Scientist: The target is a DUF4156 domain-containing protein from Gammaproteobacteria, possibly just one domain of it: MKKIIAGLALTLITSVSYAETFSCTTYSDGKAAEEKQKVNASKKAVAESKAASRLKKAGVKFDYVDCK

The starting nanobody, numbered sequentially along its chain, is: QVQLVESGGGLVQAGGSLRLSCAASGRTDSILAMGWFRQAPGKEREFVAAIAWLSGTTYYADSVKGRFTISRDNAKNTVYLQMNSLKPEDTAVYYCAAGTRRGGRLTEENTYDYWGQGTQVTVSS

A model of the two together, with the target as the first chain:
Amino acid sequence: MKKIIAGLALTLITSVSYAETFSCTTYSDGKAAEEKQKVNASKKAVAESKAASRLKKAGVKFDYVDCK
Amino acid sequence: QVQLVESGGGLVQAGGSLRLSCAASGRTDSILAMGWFRQAPGKEREFVAAIAWLSGTTYYADSVKGRFTISRDNAKNTVYLQMNSLKPEDTAVYYCAAGTRRGGRLTEENTYDYWGQGTQVTVSS
């Protein structure tokens, strides 16, 4: 009599980081900049905070950021 | 909705200083810019100073550059206008304004959709 041992496949489920790539438009003096930032973030508000921080560190003057 | 309350106006001698405050309440999370405008008797309301809420970028009318400073306290949702070296021509009602829309120029009146009642500043010679 042959014994068939079914192997137990162990599937590791790793946590998935929910990050989206946002396209962020910078506005200054009533005009949108043509160059857009690509920012990975979990949501719009986080992306806008990241984009704004990058602009500040770079010494860029701006009024608004809008990430979509 | 956003409510704006100005304070700090009054009578001051030429060469003196005054600090205006504008406290915002209500839906303050929607504020993207705040500014000060002024209107002297018989004149149109004119831009004085503004600050972009997210960036801290500031703008000034040429007539006040070097004398006036706009600043903010985000924790209190309050903007300030420090007015130094005051002149009689600075006499006006000063209005606080808040804008909640993107894309407008901070120096333009139509960028702002909420306005305070105004505070009188009088500079005597």

Colleague: All the structures and binding effects here come from computation, not measurement.

Scientist: Is the S55M mutant predicted to outperform the starting design at binding?

Colleague: No, it underperforms, so the start remains our baseline. The binder's Ser55, in CDR2, rests against the target's Phe62 and hydrogen-bonds to its backbone. Methionine is longer and has no hydroxyl, which may be why the mutant has no reliable pose.

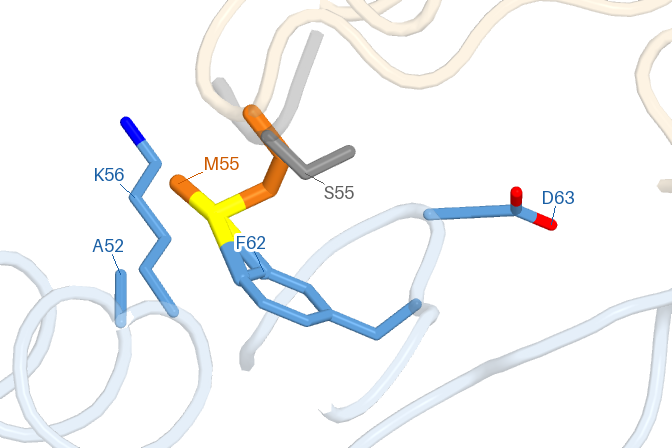
S55M beside the target's Ala52, Lys56, Phe62 and Asp63, with the old side chain gray, the new one orange and target residues blue. Throughout, dashed lines are the polar contacts of just the one model drawn; the text follows the consensus of the predictions, so the two can differ.

Scientist: Which way is L32D expected to shift affinity?

Colleague: Neither way; predicted affinity is about the same, and the baseline stays. In CDR1, both leucine and aspartate lie against the target's Tyr64, so that contact apparently doesn't need a hydrophobic residue. The binder's Arg102 gains a salt bridge to the target's Asp66, without evident benefit.

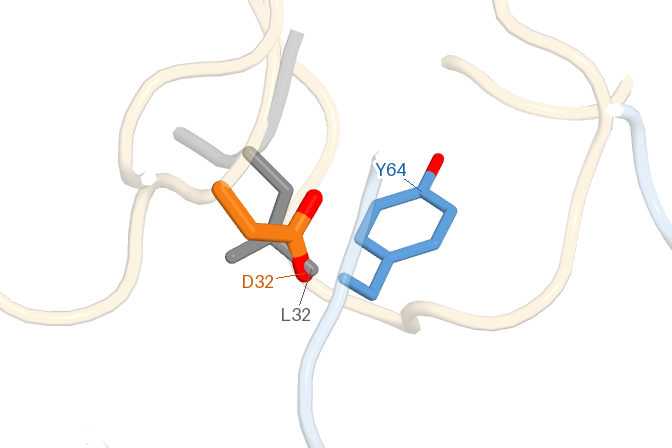
L32D beside the target's Tyr64.

Scientist: Is predicted binding lower or higher after L54I?

Colleague: Higher, and this becomes the baseline. Both residues at this CDR2 position make a backbone hydrogen bond to the target's Lys56, but isoleucine loses leucine's contact with the target's Ala52. The contacts don't explain the gain, though branching nearer the backbone might steady the loop.

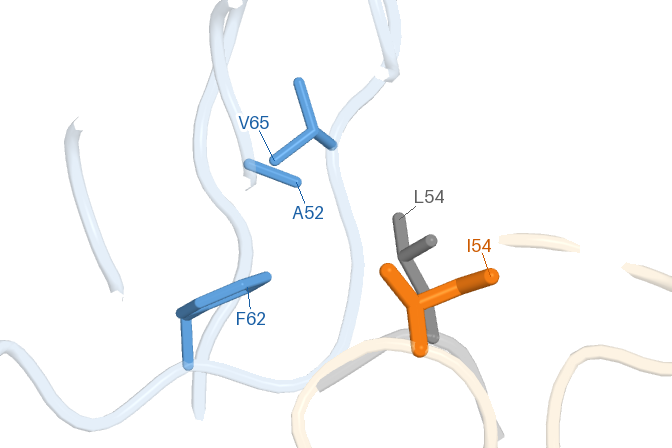
L54I near the target's Ala52, Phe62 and Val65.

Scientist: Would ordering G103T give me a better binder than I have now?

Colleague: No, a far worse one is predicted, with no trustworthy pose. The binder's Gly103, in CDR3, only grazes the target's Tyr27, Gly30 and Tyr64. Glycine may matter here for its small size or for the backbone turns it allows.

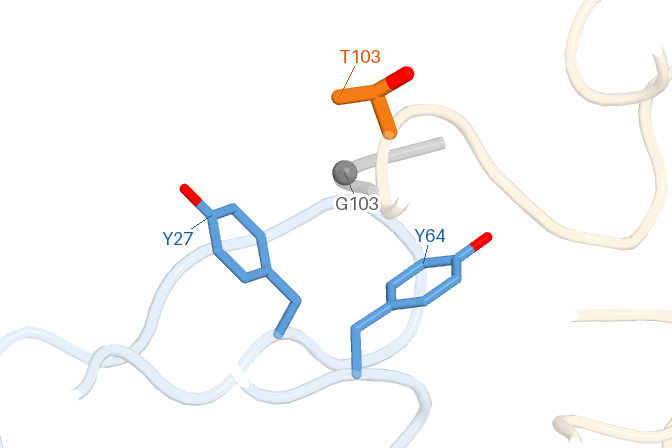
G103T, laid onto the earlier design's pose, near the target's Tyr27 and Tyr64.

Scientist: Does a mutant with L32K, G56D and Y59H beat the baseline?

Colleague: Yes, it is predicted to bind better, and all three changes carry forward. The binder's Lys32 still lies against the target's Tyr64. In CDR2, Asp56 brushes the target's oppositely charged Lys56, where glycine had no steady contact. His59 keeps tyrosine's hydrogen bond to the target's Asp63 but no longer packs against it. The binder's Ile54 also gains contact with the target's Ala52. No single change can be given the credit.

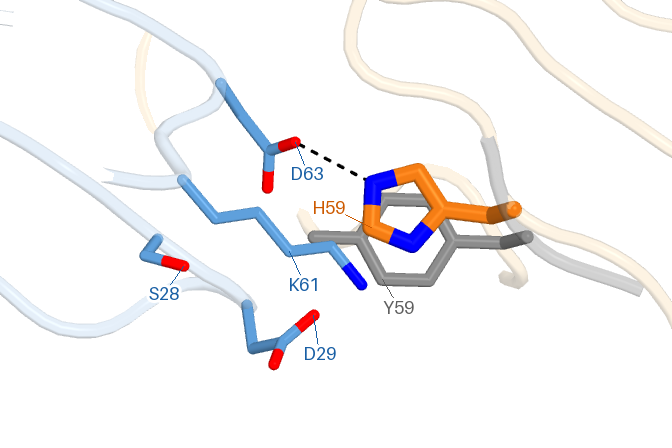
Y59H near the target's Ser28, Asp29, Lys61 and Asp63.

Scientist: Predict the direction in which L106Y moves affinity.

Colleague: Downward; affinity likely drops. The binder's Leu106, in CDR3, covers the target's Asp63 and Tyr64, while tyrosine reaches only Asp63. The binder's Lys32 and Arg102 lose Tyr64 too, and Arg102 trades packing against the target's Asp66 for a salt bridge. The larger ring seems to disturb the whole cluster around Tyr64.

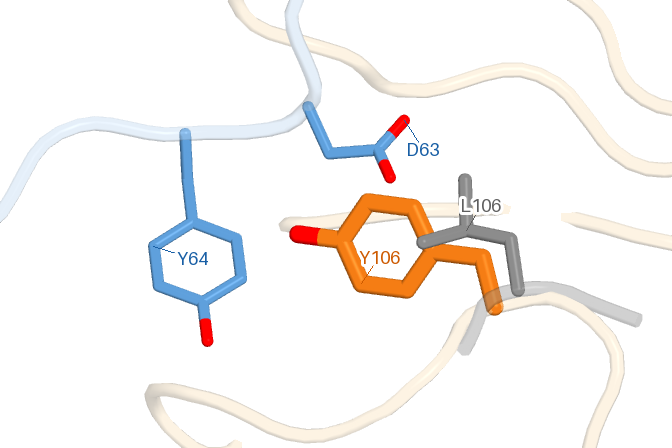
L106Y beside the target's Asp63 and Tyr64.

Scientist: Is binding lower or higher with S55D?

Colleague: Much lower in the prediction, and no dependable pose emerges. Serine's hydroxyl can donate a hydrogen bond to the backbone of the target's Phe62, which a charged aspartate cannot. The target's nearby Asp63 might also repel it. Together with the methionine result, this suggests a site suited to a small, neutral, polar side chain.

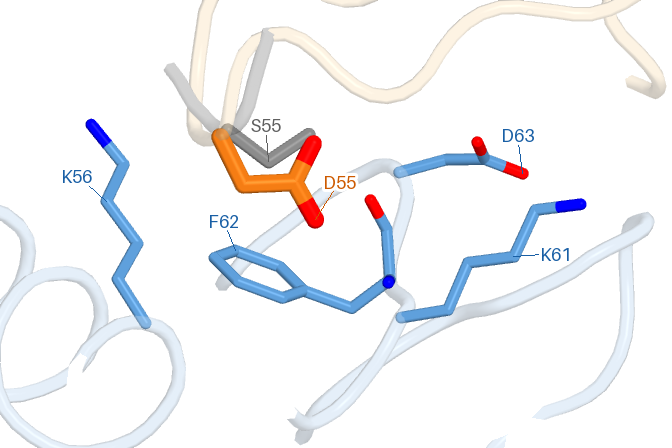
S55D, laid onto the earlier design's pose, near the target's Lys56, Lys61, Phe62 and Asp63.

Scientist: Would H59K get me a better binder?

Colleague: No, a worse one is expected. The binder's position 59 gives up its hydrogen bond to the target's Asp63 for a salt bridge to the target's Asp29. The binder's Ser55 picks up Asp63, and its Asp56 pairs with the target's Lys56. But in CDR3, Gly104 loses its backbone hydrogen bond to the target's Tyr64, and Leu106 loses its packing there. The new charge pairs apparently don't make up for that.

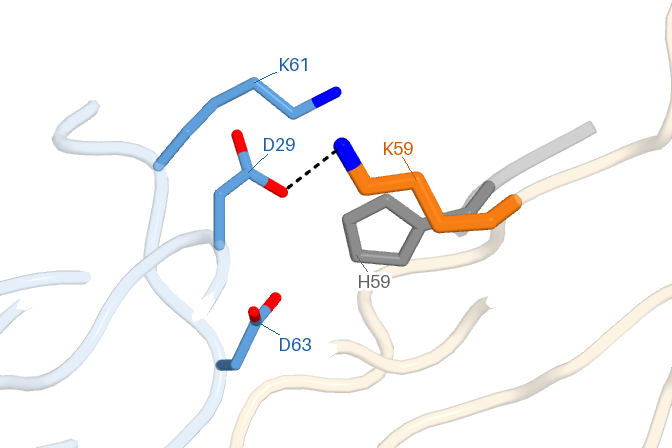
H59K near the target's Asp29, Lys61 and Asp63.

Scientist: Does I54T outperform the baseline?

Colleague: No, its predicted binding is far weaker. In the current baseline, the binder's Ile54 nestles against Glu48 and Ala52 on the target's helix. Threonine keeps the backbone hydrogen bond to the target's Lys56 but loses both those contacts. It branches like isoleucine, so the missing hydrophobic bulk is the likelier cause.

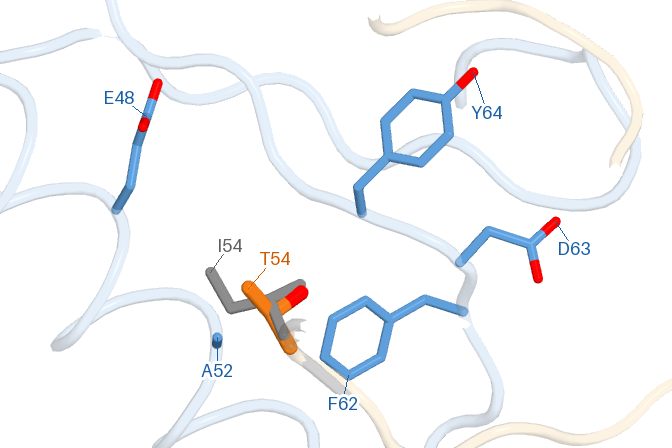
I54T near the target's Glu48, Ala52, Phe62, Asp63 and Tyr64.

Scientist: Where do H59S, R102Y and G104I together send affinity?

Colleague: Sharply downward, by prediction, with no credible pose. In the baseline, the binder's His59 and Gly104 hydrogen-bond to the target's Asp63 and Tyr64, respectively. Arg102, in CDR3, forms a salt bridge with the target's Glu48, lies against Tyr64 and Asp66, and bonds to the Val65 backbone, though it sits near the like-charged Lys44. With all three replaced at once, the blame can't be assigned.

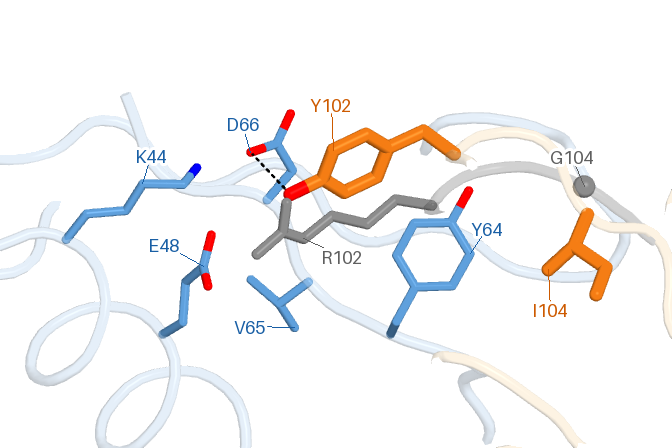
R102Y and G104I near the target's Lys44, Glu48, Tyr64, Val65 and Asp66.

Scientist: Is binding lower or higher after T57W, G104E and L106F?

Colleague: Far lower, as computed, and the pose is uncertain. The binder's Thr57, in CDR2, normally leans on the target's Lys61 and hydrogen-bonds to the Phe62 backbone, while Gly104 and Leu106 hold the target's strand at Asp63 and Tyr64. Every replacement is larger, so crowding is plausible, but any of them could be responsible.

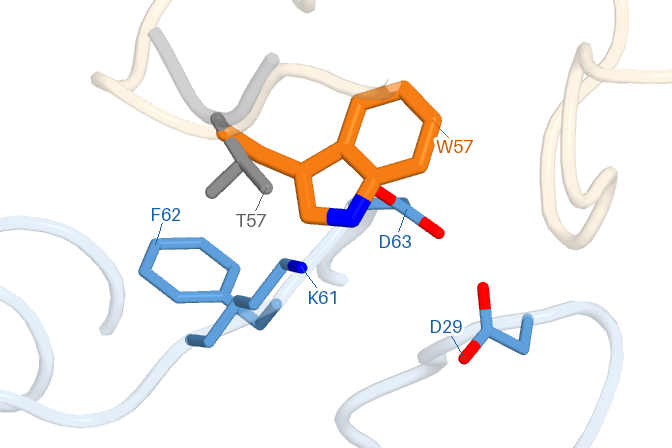
T57W, laid onto the earlier design's pose, near the target's Asp29, Lys61, Phe62 and Asp63.

Scientist: Would ordering I54A, S55A and G104A together improve on what I have?

Colleague: No, the prediction is a much worse binder that finds no convincing pose. The changes shorten the side chain facing the target's Glu48 and Ala52, remove the hydroxyl at its Phe62, and add a methyl where the binder's backbone meets Tyr64. Their separate costs are unknown.

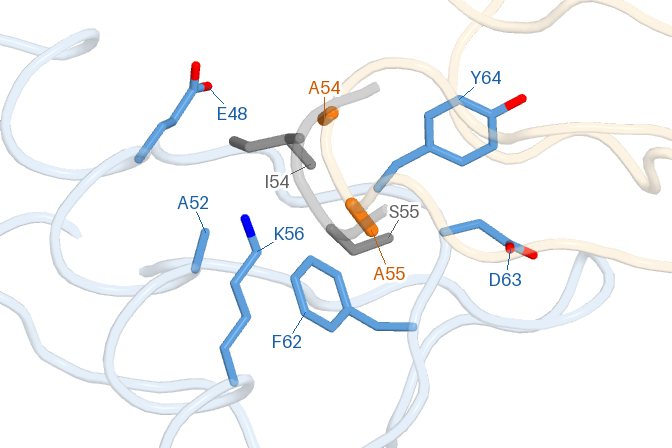
I54A and S55A near the target's Glu48, Ala52, Lys56, Phe62, Asp63 and Tyr64.

Scientist: Does the mutant with I54L, T57I and R105L outperform the baseline?

Colleague: No, it is predicted to fall far short, without a reliable pose. The binder's Thr57 loses its hydroxyl near the target's Phe62. Arg105, in CDR3, lies against the target's Asp29 and bonds to its backbone, and a leucine side chain cannot hydrogen-bond. The starting design held a pose with Leu54, so I suspect the other two changes more, though neither is isolated.

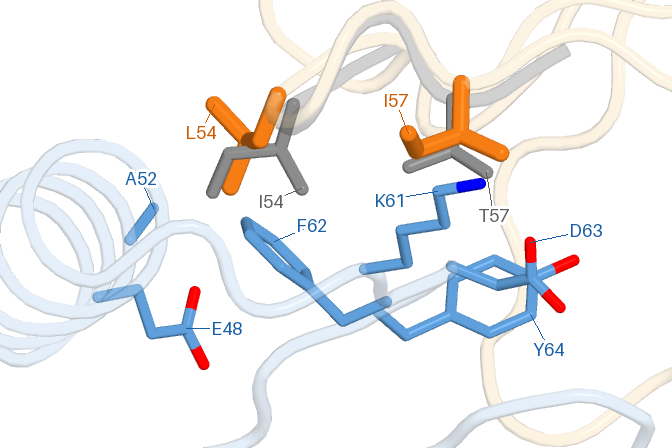
I54L and T57I near the target's Glu48, Ala52, Lys61, Phe62, Asp63 and Tyr64.

Scientist: In which direction does I54F shift affinity?

Colleague: Downward; affinity likely drops a long way. Phenylalanine still touches the target's Ala52 but loses Glu48 and the backbone hydrogen bond to Lys56. The binder's Asp56 gains a salt bridge with that lysine, which doesn't rescue it. Hydrophobicity alone seems insufficient, and the ring may push the loop out of place.

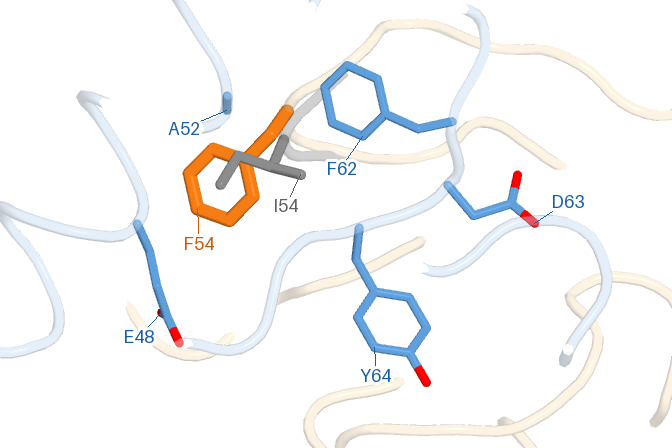
I54F near the target's Glu48, Ala52, Phe62, Asp63 and Tyr64.

Scientist: Is binding lower or higher after A52N in the binder's CDR2?

Colleague: Predicted binding is much lower. Asparagine keeps alanine's contact with the target's Asp63 and adds a hydrogen bond to its backbone. However, the binder's Ile54 moves from the target's Ala52 to Tyr64, Lys32 loses Tyr64, and Thr57 loses its bond to the Phe62 backbone. The binder's Asp56 and Arg102 gain salt bridges to the target's Lys56 and Asp66, but the larger residue appears to unseat its neighbors.

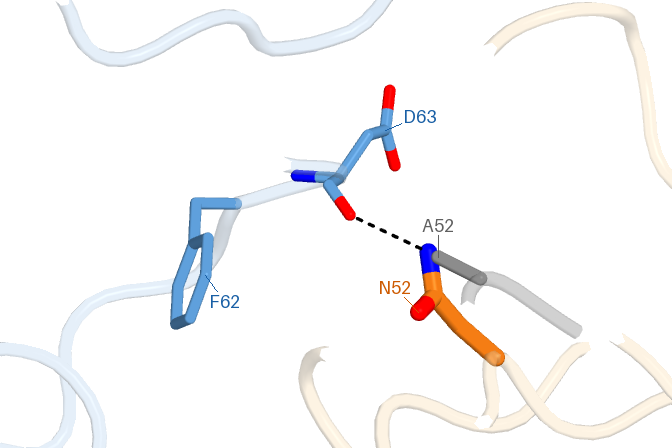
A52N beside the target's Phe62 and Asp63.

Scientist: Would ordering R102Y by itself give me a better binder?

Colleague: Yes, a better one is predicted, and it becomes the baseline. Tyrosine packs across the target's Lys44, Glu48, Tyr64, Val65 and Asp66, spanning helix and strand. It gives up arginine's bond to the Val65 backbone and replaces the Glu48 salt bridge with a hydrogen bond. Broader packing and relief from repulsion by Lys44 probably account for the gain. So the earlier triple mutant's trouble likely came from H59S, G104I or the combination.

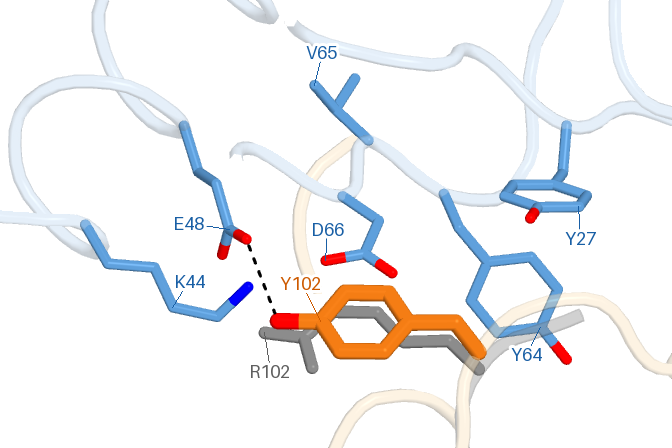
R102Y among the target's Tyr27, Lys44, Glu48, Tyr64, Val65 and Asp66.

Scientist: Does G103T outperform this new baseline?

Colleague: No, it underperforms in the prediction, although it holds a pose this time. Threonine packs against the target's Tyr27, which glycine only skims. But the binder's Tyr102 loses the target's Tyr64, and Arg105 loses its bond to the Asp29 backbone. A side chain here seems to displace the surrounding loop.

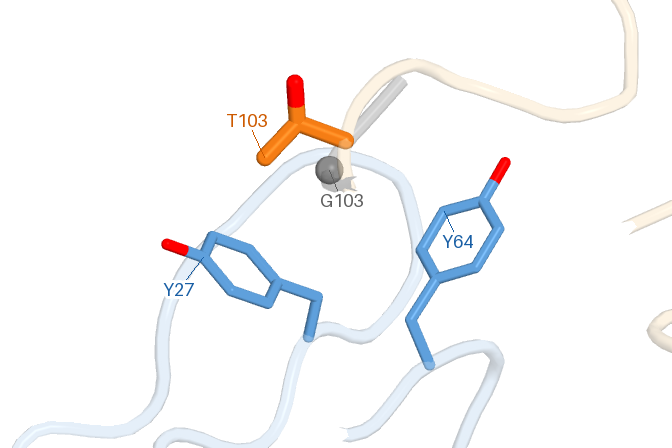
G103T beside the target's Tyr27 and Tyr64.

Scientist: Which design comes out best overall?

Colleague: The one carrying L32K, L54I, G56D, Y59H and R102Y. It is predicted to bind far better than the start, with a confidently modelled interface: QVQLVESGGGLVQAGGSLRLSCAASGRTDSIKAMGWFRQAPGKEREFVAAIAWISDTTHYADSVKGRFTISRDNAKNTVYLQMNSLKPEDTAVYYCAAGTRYGGRLTEENTYDYWGQGTQVTVSS

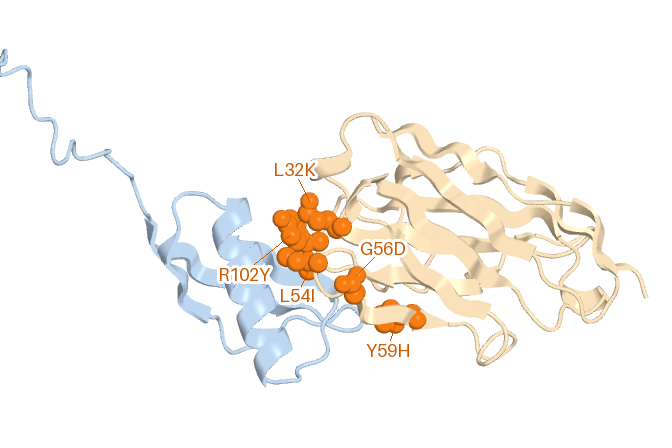
The final complex, with the target pale blue, the binder pale orange and the side chains that differ from the start as orange spheres.

Scientist: What does this target want from a binder?

Colleague: The predictions favor a close fit along the target's Lys61 to Asp66, extending onto its helix. In the binder's CDR2, they favor small Ala52 against the target's Asp63, and the hydroxyl-bearing Ser55 and Thr57 at the Phe62 backbone. Position 54 suits a medium aliphatic side chain, with isoleucine the best tried, while histidine or tyrosine at 59 can hydrogen-bond to Asp63.

In the binder's CDR3, they favor tyrosine at 102 between helix and strand, and glycine at 103. Gly104 and Leu106 hold the target's Tyr64, and Arg105 reaches its Asp29, though 104 and 105 change only in combinations. Position 32 in CDR1 also meets Tyr64 but looks tolerant of charge.

The predictions argue against extra bulk at the binder's 52, 55, 103 and 106, an acid at 55, threonine or phenylalanine at 54, and lysine at 59. A new salt bridge or hydrogen bond appears to be a poor trade when it costs the packing around the target's Tyr64 or the bonds to its backbone.